# Binding the Leucine-responsive regulatory protein with a minibinder

The target is the Leucine-responsive regulatory protein.

Target sequence: MDRLDREILGILQQDARLSYRDLGVRVGLSANATADRVRRMRRDGVIRGFTVIVDPAADTRGGLVVFIDLVLRQDTTNEEFEQRVATLPGITEVVHVTGEYDYLVRARAADPAALDALLRRLKREAGVAQSSTRIALRAATRHPAG

Starting binder sequence: SNYKDRLEKEFEHDGKRYLLKAYQEEGSDVIAVKLFEYSEKKGRFVQIDAIEYPSNLFTFEESIAFVLEVLLN

The predicted pose of the binder on its target:
């Protein structure tokens, strides 16, 4: 992946609905050259797909969005945890962090019983010693422009 | 200092000592439920779980029940 590919990708991450002509103007390529690069990146799996950013007020999926700070048991490696947590439903992000916690996990649970089940599985199956969970009350809109 | 609701309760389960602390401060939208386990090595209760529940979705009693259900089941 060369400099122009990275520049194209960066622009698409901000606005994926640009025409190949408009995208090409920004990076100094023809529309055809731009399209060829995008098609290759899609074919090669560099671009895996596109999605939408939804206003939290319009999001009707329901359920609880949670952020879980956790500390691993001493006998659990980061690799073991990451492999185990990948199989747990509802987890959307797993981040190794600095500070007194080892990981920050973002997840979605349908209801409190589902959240309880996830926390039990983290402790029993993924080697988690301690957890501290916060439930999202409301999200302010944040777009890549910032 | 000022609490709308508060509970502290020590109990035993499966041979281990636990301490539950639950509270909602006056004017807060959050019910905090914390669970501690007694550590013989450290000679004190160590926090093992903490969950903050939005009070507009969950009652004080429900929030406690959810945390205890994770431990007891």
């Amino acid at each position: 992946m060369d400099r122009l590919d990275r520049e194209i990708l960066g622009i698409l991450q901000q606005d994926a609905r640009l025409s190949y002509r408009d995208l090409g103007v920004r990076v100094g390529l023809s529309a055809n050259a731009t399209a060829d690069r995008v098609r290759r990146m899609r074919r090669d799996g560099v671009i895996r797909g596109f999605t939408v950013i939804v206003d939290p007020a319009a999001d009707t999926r329901g359920g609880l969005v949670v952020f879980i700070d956790l500390v691993l048991r001493q006998d659990t490696t980061n690799e073991e945890f990451e492999q185990r947590v990948a199989t747990l439903p509802g987890i959307t992000e797993v981040v190794h962090v600095t500070g007194e916690y080892d990981y920050l996990v973002r997840a979605r649970a349908a209801d409190p019983a589902a959240l309880d089940a996830l926390l039990r599985r983290l402790k029993r199956e993924a080697g988690v010693a301690q957890s501290s969970t916060r439930i999202a009350l409301r999200a302010a809109t944040r777009h890549p422009a910032g | 200092s000022n609490y709308k609701d508060r509970l502290e309760k020590e109990f035993e389960h499966d041979g281990k000592r636990y301490l539950l602390k639950a509270y909602q401060e006056e004017g807060s939208d959050v019910i905090a439920v914390k669970l501690f386990e007694y550590s013989e090595k450290k000679g004190r209760f160590v926090q093992i779980d903490a969950i903050e529940y939005p009070s507009n979705l969950f009652t004080f009693e429900e929030s406690i029940a959810f945390v205890l259900e994770v431990l007891l089941n």

All structures and binding effects described here are computed predictions, not experimental measurements.

## The binder's fourth strand and its surroundings

The first variant has leucine in place of Ile51, aspartate in place of Glu52 and isoleucine in place of Pro54, and the prediction is that these weaken binding. All lie in the binder's fourth strand. Neither this variant nor the starting design can be placed reliably on the target, so contacts cannot explain the loss. The starting design remains the template, the best design so far, on which each new variant is built.

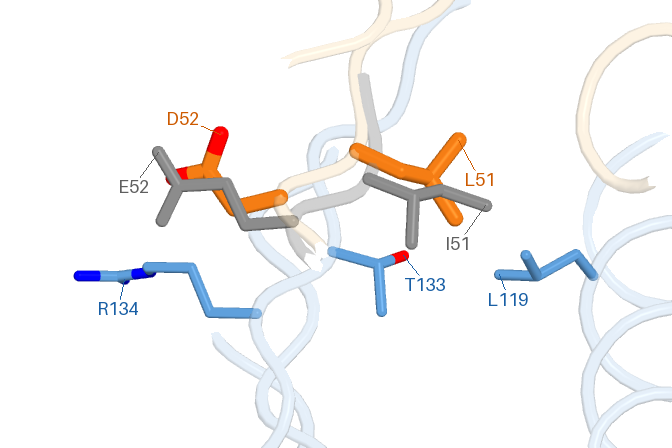
Leucine in place of Ile51 and aspartate in place of Glu52, with old side chains gray, new ones orange, and target Leu119, Thr133 and Arg134 blue. Only one of the repeated predictions is pictured each time, with dashes for its possible hydrogen bonds; the text follows the consensus of the predictions, so the two can differ.

Serine in place of Thr59, within a binder loop, has a neutral influence on predicted binding. The mutation removes a methyl group and keeps the hydroxyl. The binder's position stays uncertain, and the template is unchanged.

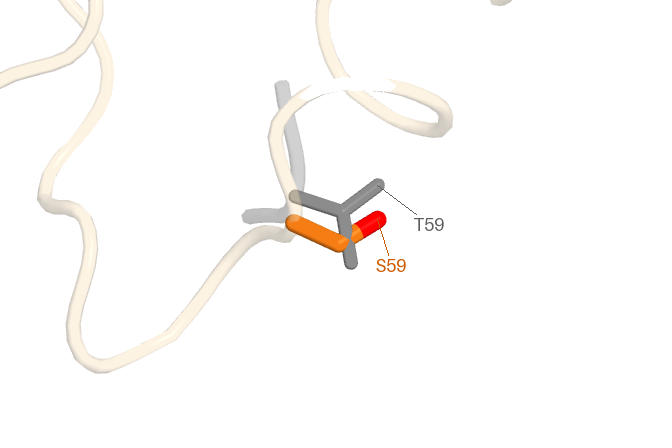
Serine in place of Thr59, with no target residue near enough to draw.

Carrying serine in place of Ala32, the binder is expected to bind much as the template does. The added hydroxyl on the third strand leaves the binding mode unresolved, and alanine stays.

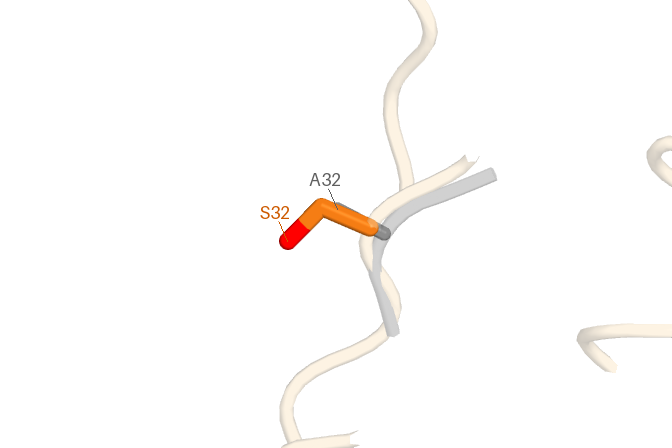
Serine in place of Ala32, with no target residue in range.

The expectation is that tyrosine in place of Glu52 strengthens binding. The binder now takes a defined position, with the backbone of Tyr52 hydrogen-bonded to that of target Thr133, as between paired β-strands. The tyrosine also rests against target Arg134, whose long side chain and flat, charged tip plausibly suit an aromatic ring. This variant becomes the template.

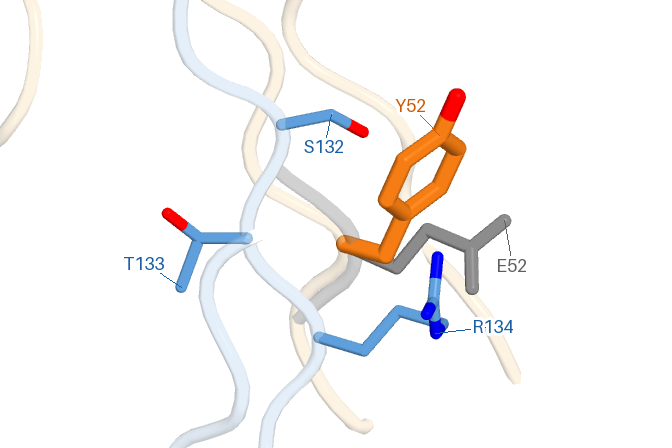
Tyrosine in place of Glu52, beside target Ser132, Thr133 and Arg134.

Proline in place of Asp49 and tryptophan in place of Ile51, within the fourth strand, are predicted to disfavor binding strongly. In the template, Asp49 forms a salt bridge with target Lys123 and a hydrogen bond to target Ser131, while Ile51 lies against target Leu119 and Thr133. The variant has no dependable placement and is dropped. Proline may distort the strand, or tryptophan may be too bulky, but their effects cannot be separated.

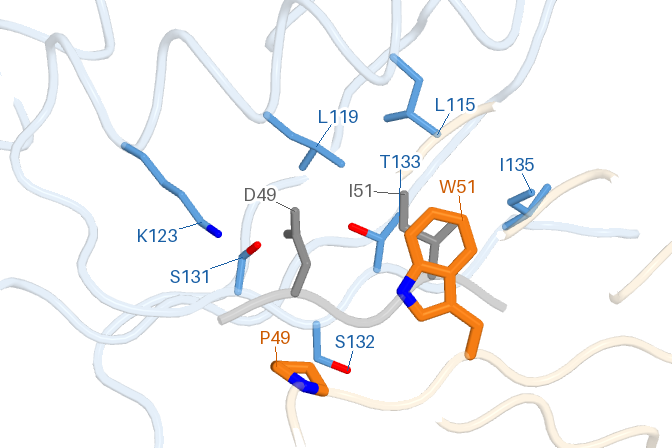
Proline in place of Asp49 and tryptophan in place of Ile51, among target residues including Leu119, Lys123, Ser131 and Thr133.

## The loop near target Leu137 and the facing helices

With glutamate in place of Asp29, the binder is expected to bind more strongly than the template. Either loop residue only grazes target Leu137, so the contacts do not reveal why the longer side chain helps. The mutation is carried forward.

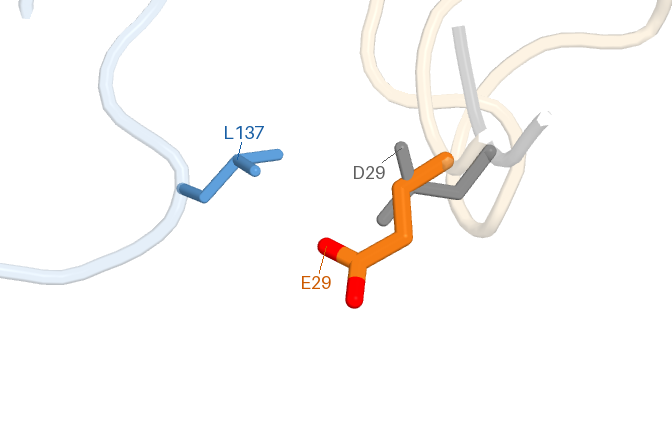
Glutamate in place of Asp29, near target Leu137.

The prediction is that isoleucine in place of Glu29, together with asparagine in place of Glu69, strengthens binding. Position 29 still only brushes target Leu137. In the binder's helix, Glu69 holds a negative charge close to target Asp116, whereas neutral Asn69 makes a backbone hydrogen bond with target Arg120. Relief of repulsion is a reasonable inference, although neither mutation is tested alone. Both enter the template.

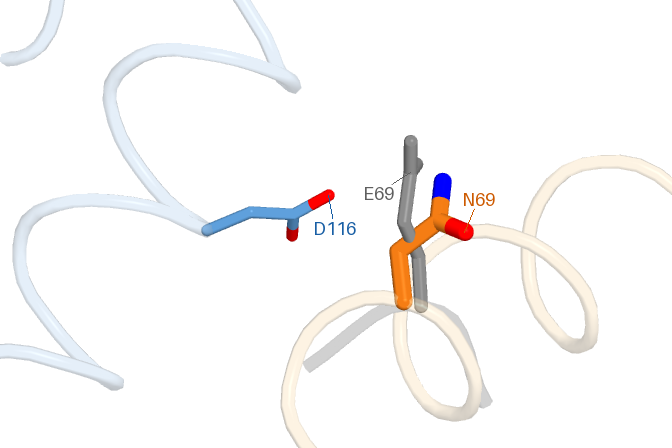
Asparagine in place of Glu69, beside target Asp116.

Leucine in place of Asn69, within the same helix, disfavors binding in the model. The hydrogen bond with target Arg120 disappears, leaving only glancing contact with that residue and target Asp116. Leucine is also uncharged, so this charged patch seems to prefer a polar neighbor to a hydrophobic one. Asn69 stays.

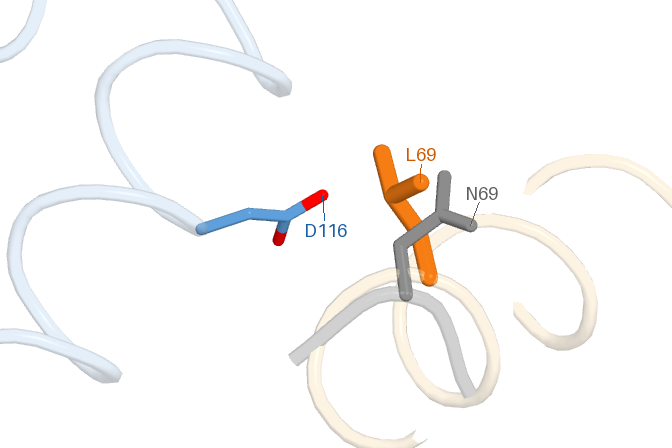
Leucine in place of Asn69, beside target Asp116.

## Where the binder's strand and helix meet the target

Carrying threonine in place of Ile51 and lysines in place of Phe66 and Val70, the binder is predicted to be far weaker than the template. In the template, Ile51 contacts target Leu119 and Thr133, Phe66 rests on target Pro112, and Val70 meets target Asp116 and Leu119. The variant can no longer be placed with confidence and is set aside. Its polar and charged groups would probably be costly to bury in this largely nonpolar seam, though no single mutation can be blamed.

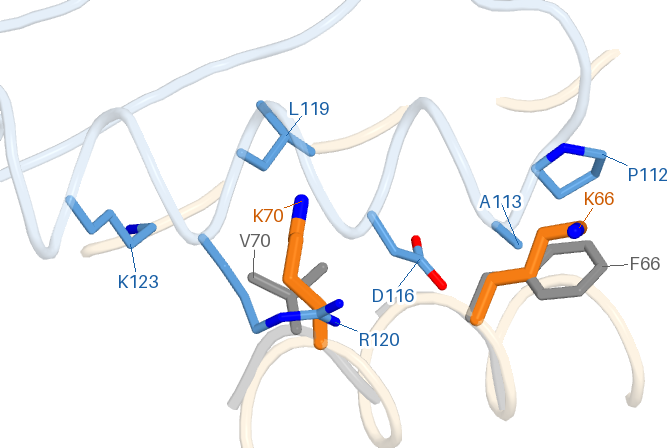
Lysines in place of Phe66 and Val70, overlaid on the template's pose, with target residues including Pro112, Asp116, Leu119 and Lys123.

The expectation is that serine in place of Ala50 and glutamate in place of Tyr52 greatly weaken binding. Both positions keep their backbone pairing, but position 52 no longer lies against target Arg134. Elsewhere, binder Ile48 and Asn69 lose their hydrogen bonds with target Ser131 and Arg120, respectively, and binder Val70 parts from target Leu119. The result agrees with the earlier advantage of tyrosine over glutamate, although serine may add to the harm. Neither mutation is kept.

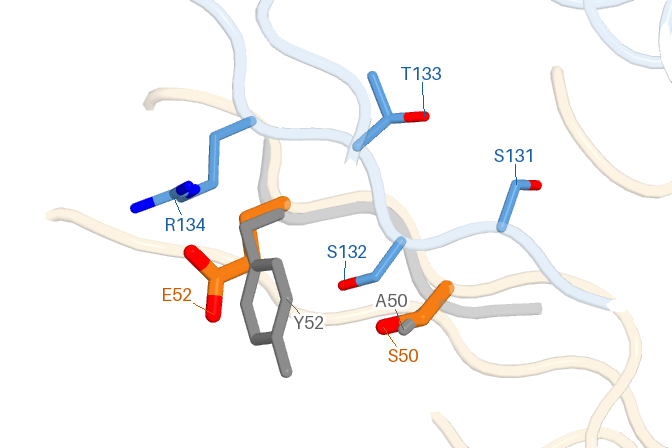
Serine in place of Ala50 and glutamate in place of Tyr52, along target Ser131 to Arg134.

Glutamate in place of Ile29 in the loop, with asparagine in place of Leu71 and phenylalanine in place of Leu72 in the helix, is computed to favor binding. Position 29 stays at the fringe of target Leu137, position 71 trades a faint contact with target Arg124 for one with target Lys123, and position 72 has no lasting partner before or after. Binder Ile51, Phe58 and Asn73 even lose their packing against target Leu119, Leu64 and Arg120, respectively. The contacts leave the gain unexplained, but all three mutations join the template.

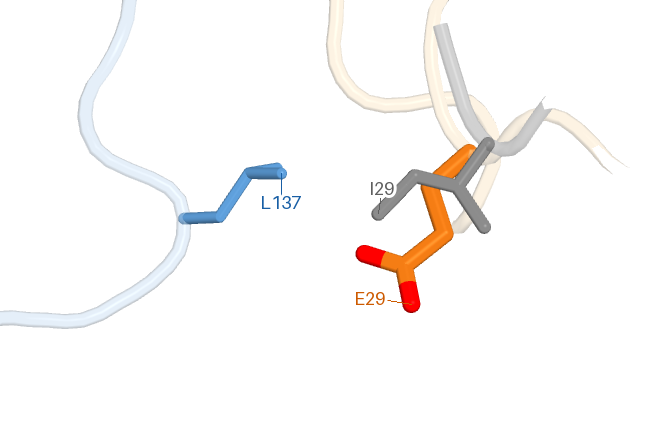
Glutamate in place of Ile29, near target Leu137.

Bearing tyrosine in place of Asp49, glutamine in place of Leu57 and glutamate in place of Asn69, the binder is predicted to be about as strong as the template. Position 49 exchanges a hydrogen bond to target Ser131 for packing against target Leu119, while position 57 still skims target Leu64. Glu69 gives up hydrogen bonds with target Asp116 and Arg120 and brings back the like charge beside that aspartate. Binder Asn71 gains a hydrogen bond to target Lys123 as binder Ile48 loses one. Gains and losses may cancel, and the template stands.

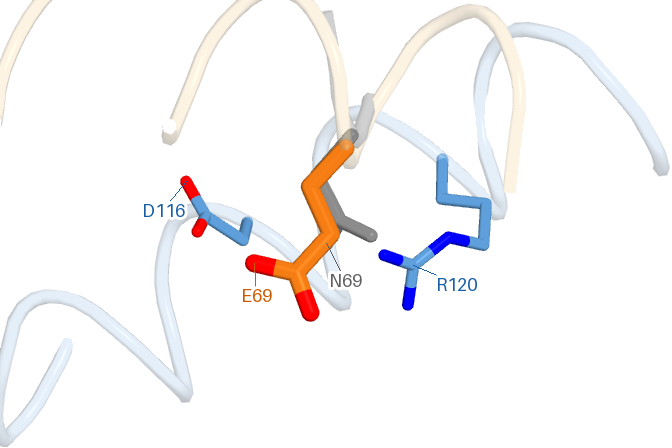
Glutamate in place of Asn69, with target Asp116 and Arg120.

## The paired strands and their periphery

The prediction is that phenylalanine in place of Tyr53 strengthens binding. Without its hydroxyl, this fourth-strand ring touches target Ile135 more lightly, while binder Phe66 gains contact with target Leu119. The benefit may therefore be indirect, arising from a better seating of the binder's helix. Phe53 is carried forward.

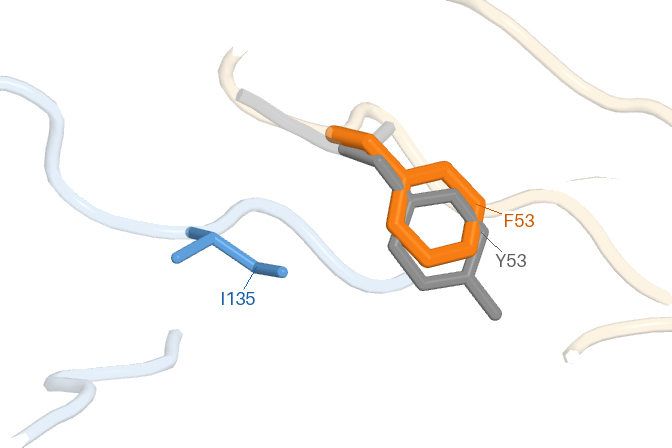
Phenylalanine in place of Tyr53, beside target Ile135.

Threonine in place of Asp49, within the pairing strand, has a neutral influence on modelled binding. The salt bridge to target Lys123 goes, the hydrogen bond to target Ser131 fades to a light touch, and binder Phe66 leaves target Leu119. The aspartate's polar bonds may be worth little once competition from water is counted, or threonine's preference for strands may compensate. The template keeps Asp49.

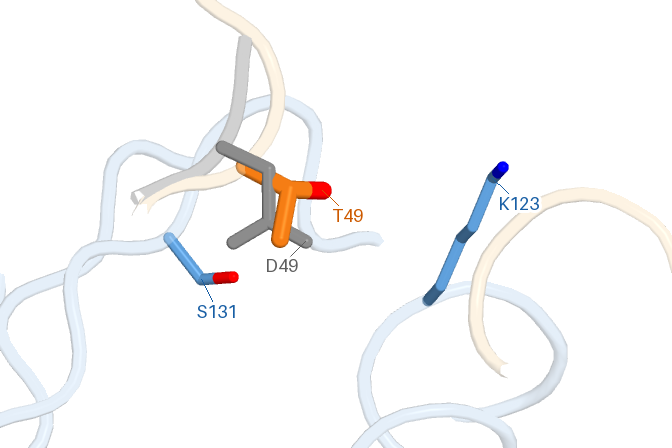
Threonine in place of Asp49, with target Lys123 and Ser131.

Carrying tyrosine in place of Pro54, the binder is expected to be weaker than the template. Proline nestles against target Ile135 and Leu137, whereas tyrosine keeps only the contact with the leucine. The compact ring seems to fit this hydrophobic spot better, and it is retained.

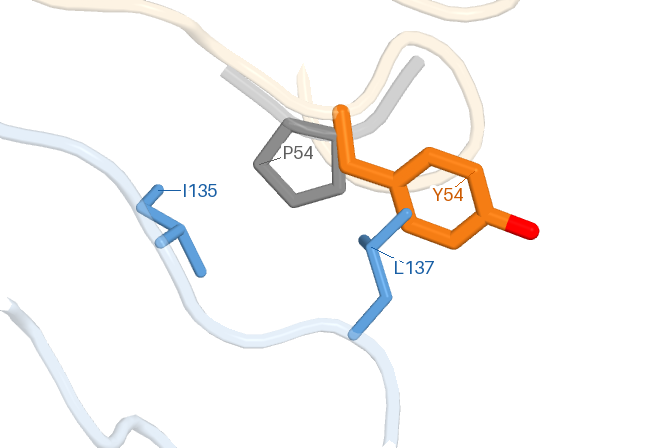
Tyrosine in place of Pro54, with target Ile135 and Leu137.

The expectation is that tyrosine in place of Glu25 and glutamine in place of Leu57 leave binding essentially unchanged. Position 25, on the second strand, makes no persistent contact in either form, and loop position 57 remains marginal to target Leu64. Binder Tyr52 gains a backbone hydrogen bond with target Ile135, without evident benefit. Neither mutation is adopted.

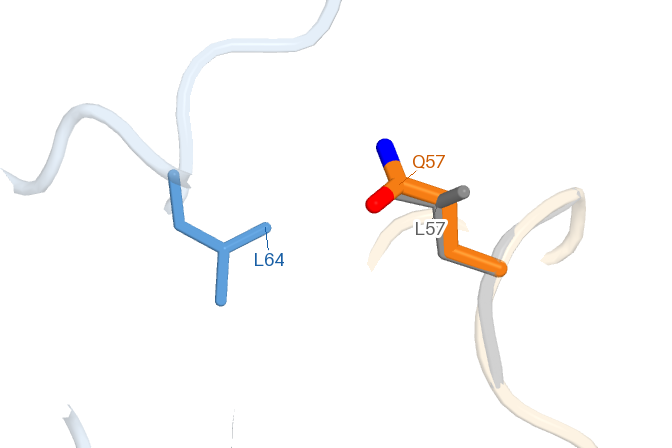
Glutamine in place of Leu57, near target Leu64.

Glutamate in place of Lys34, within the third strand, is predicted to be neutral for binding. Neither side chain engages the target steadily, which probably explains why the charge reversal is tolerated, even though binder Phe66 loses contact with target Leu119. Lys34 stays.

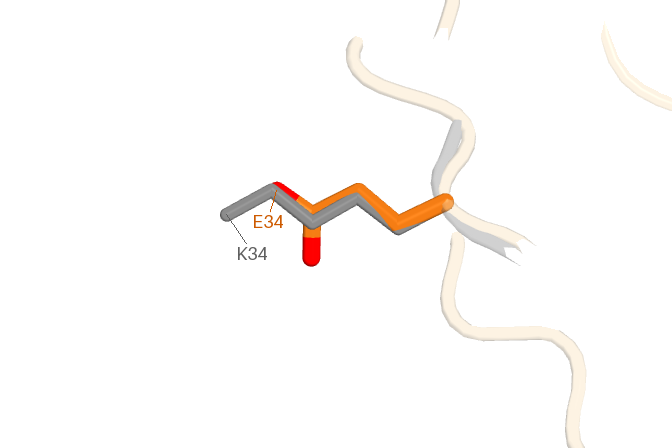
Glutamate in place of Lys34, with no target residue close enough to show.

## The interface as a whole

The best design in the series is the variant that introduces Phe53, with a confidently modelled interface and far better predicted binding than the start. It carries glutamate in place of Asp29, tyrosine in place of Glu52, phenylalanine in place of Tyr53, asparagines in place of Glu69 and Leu71, and phenylalanine in place of Leu72.

Final binder sequence: SNYKDRLEKEFEHDGKRYLLKAYQEEGSEVIAVKLFEYSEKKGRFVQIDAIYFPSNLFTFEESIAFVLNVNFN

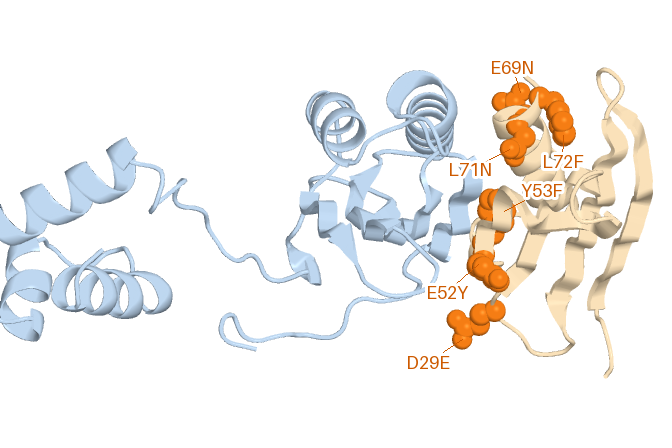
The whole final complex, with the target pale blue, the binder pale orange and side chains that differ from the start as orange spheres.

The predictions favor a binder strand that pairs with target Ser131 and Thr133 through the backbones of Ile48, Ala50 and Tyr52. Along it they prefer tyrosine at position 52 against target Arg134, phenylalanine at 53, and compact proline at 54 against target Ile135 and Leu137. Position 49 can do without its salt bridge. Binder Ile51, Phe66 and Val70 are best kept hydrophobic, judging from combined mutations: the first meets target Thr133, and the others cover the target's helical face from Pro112 to Lys123. At position 69, neutral, polar asparagine suits target Asp116 and Arg120.

The predictions argue against glutamate at binder position 52, tyrosine at 54 and leucine at 69. They also warn against proline at 49 combined with tryptophan at 51, and against making positions 51, 66 and 70 polar or charged together.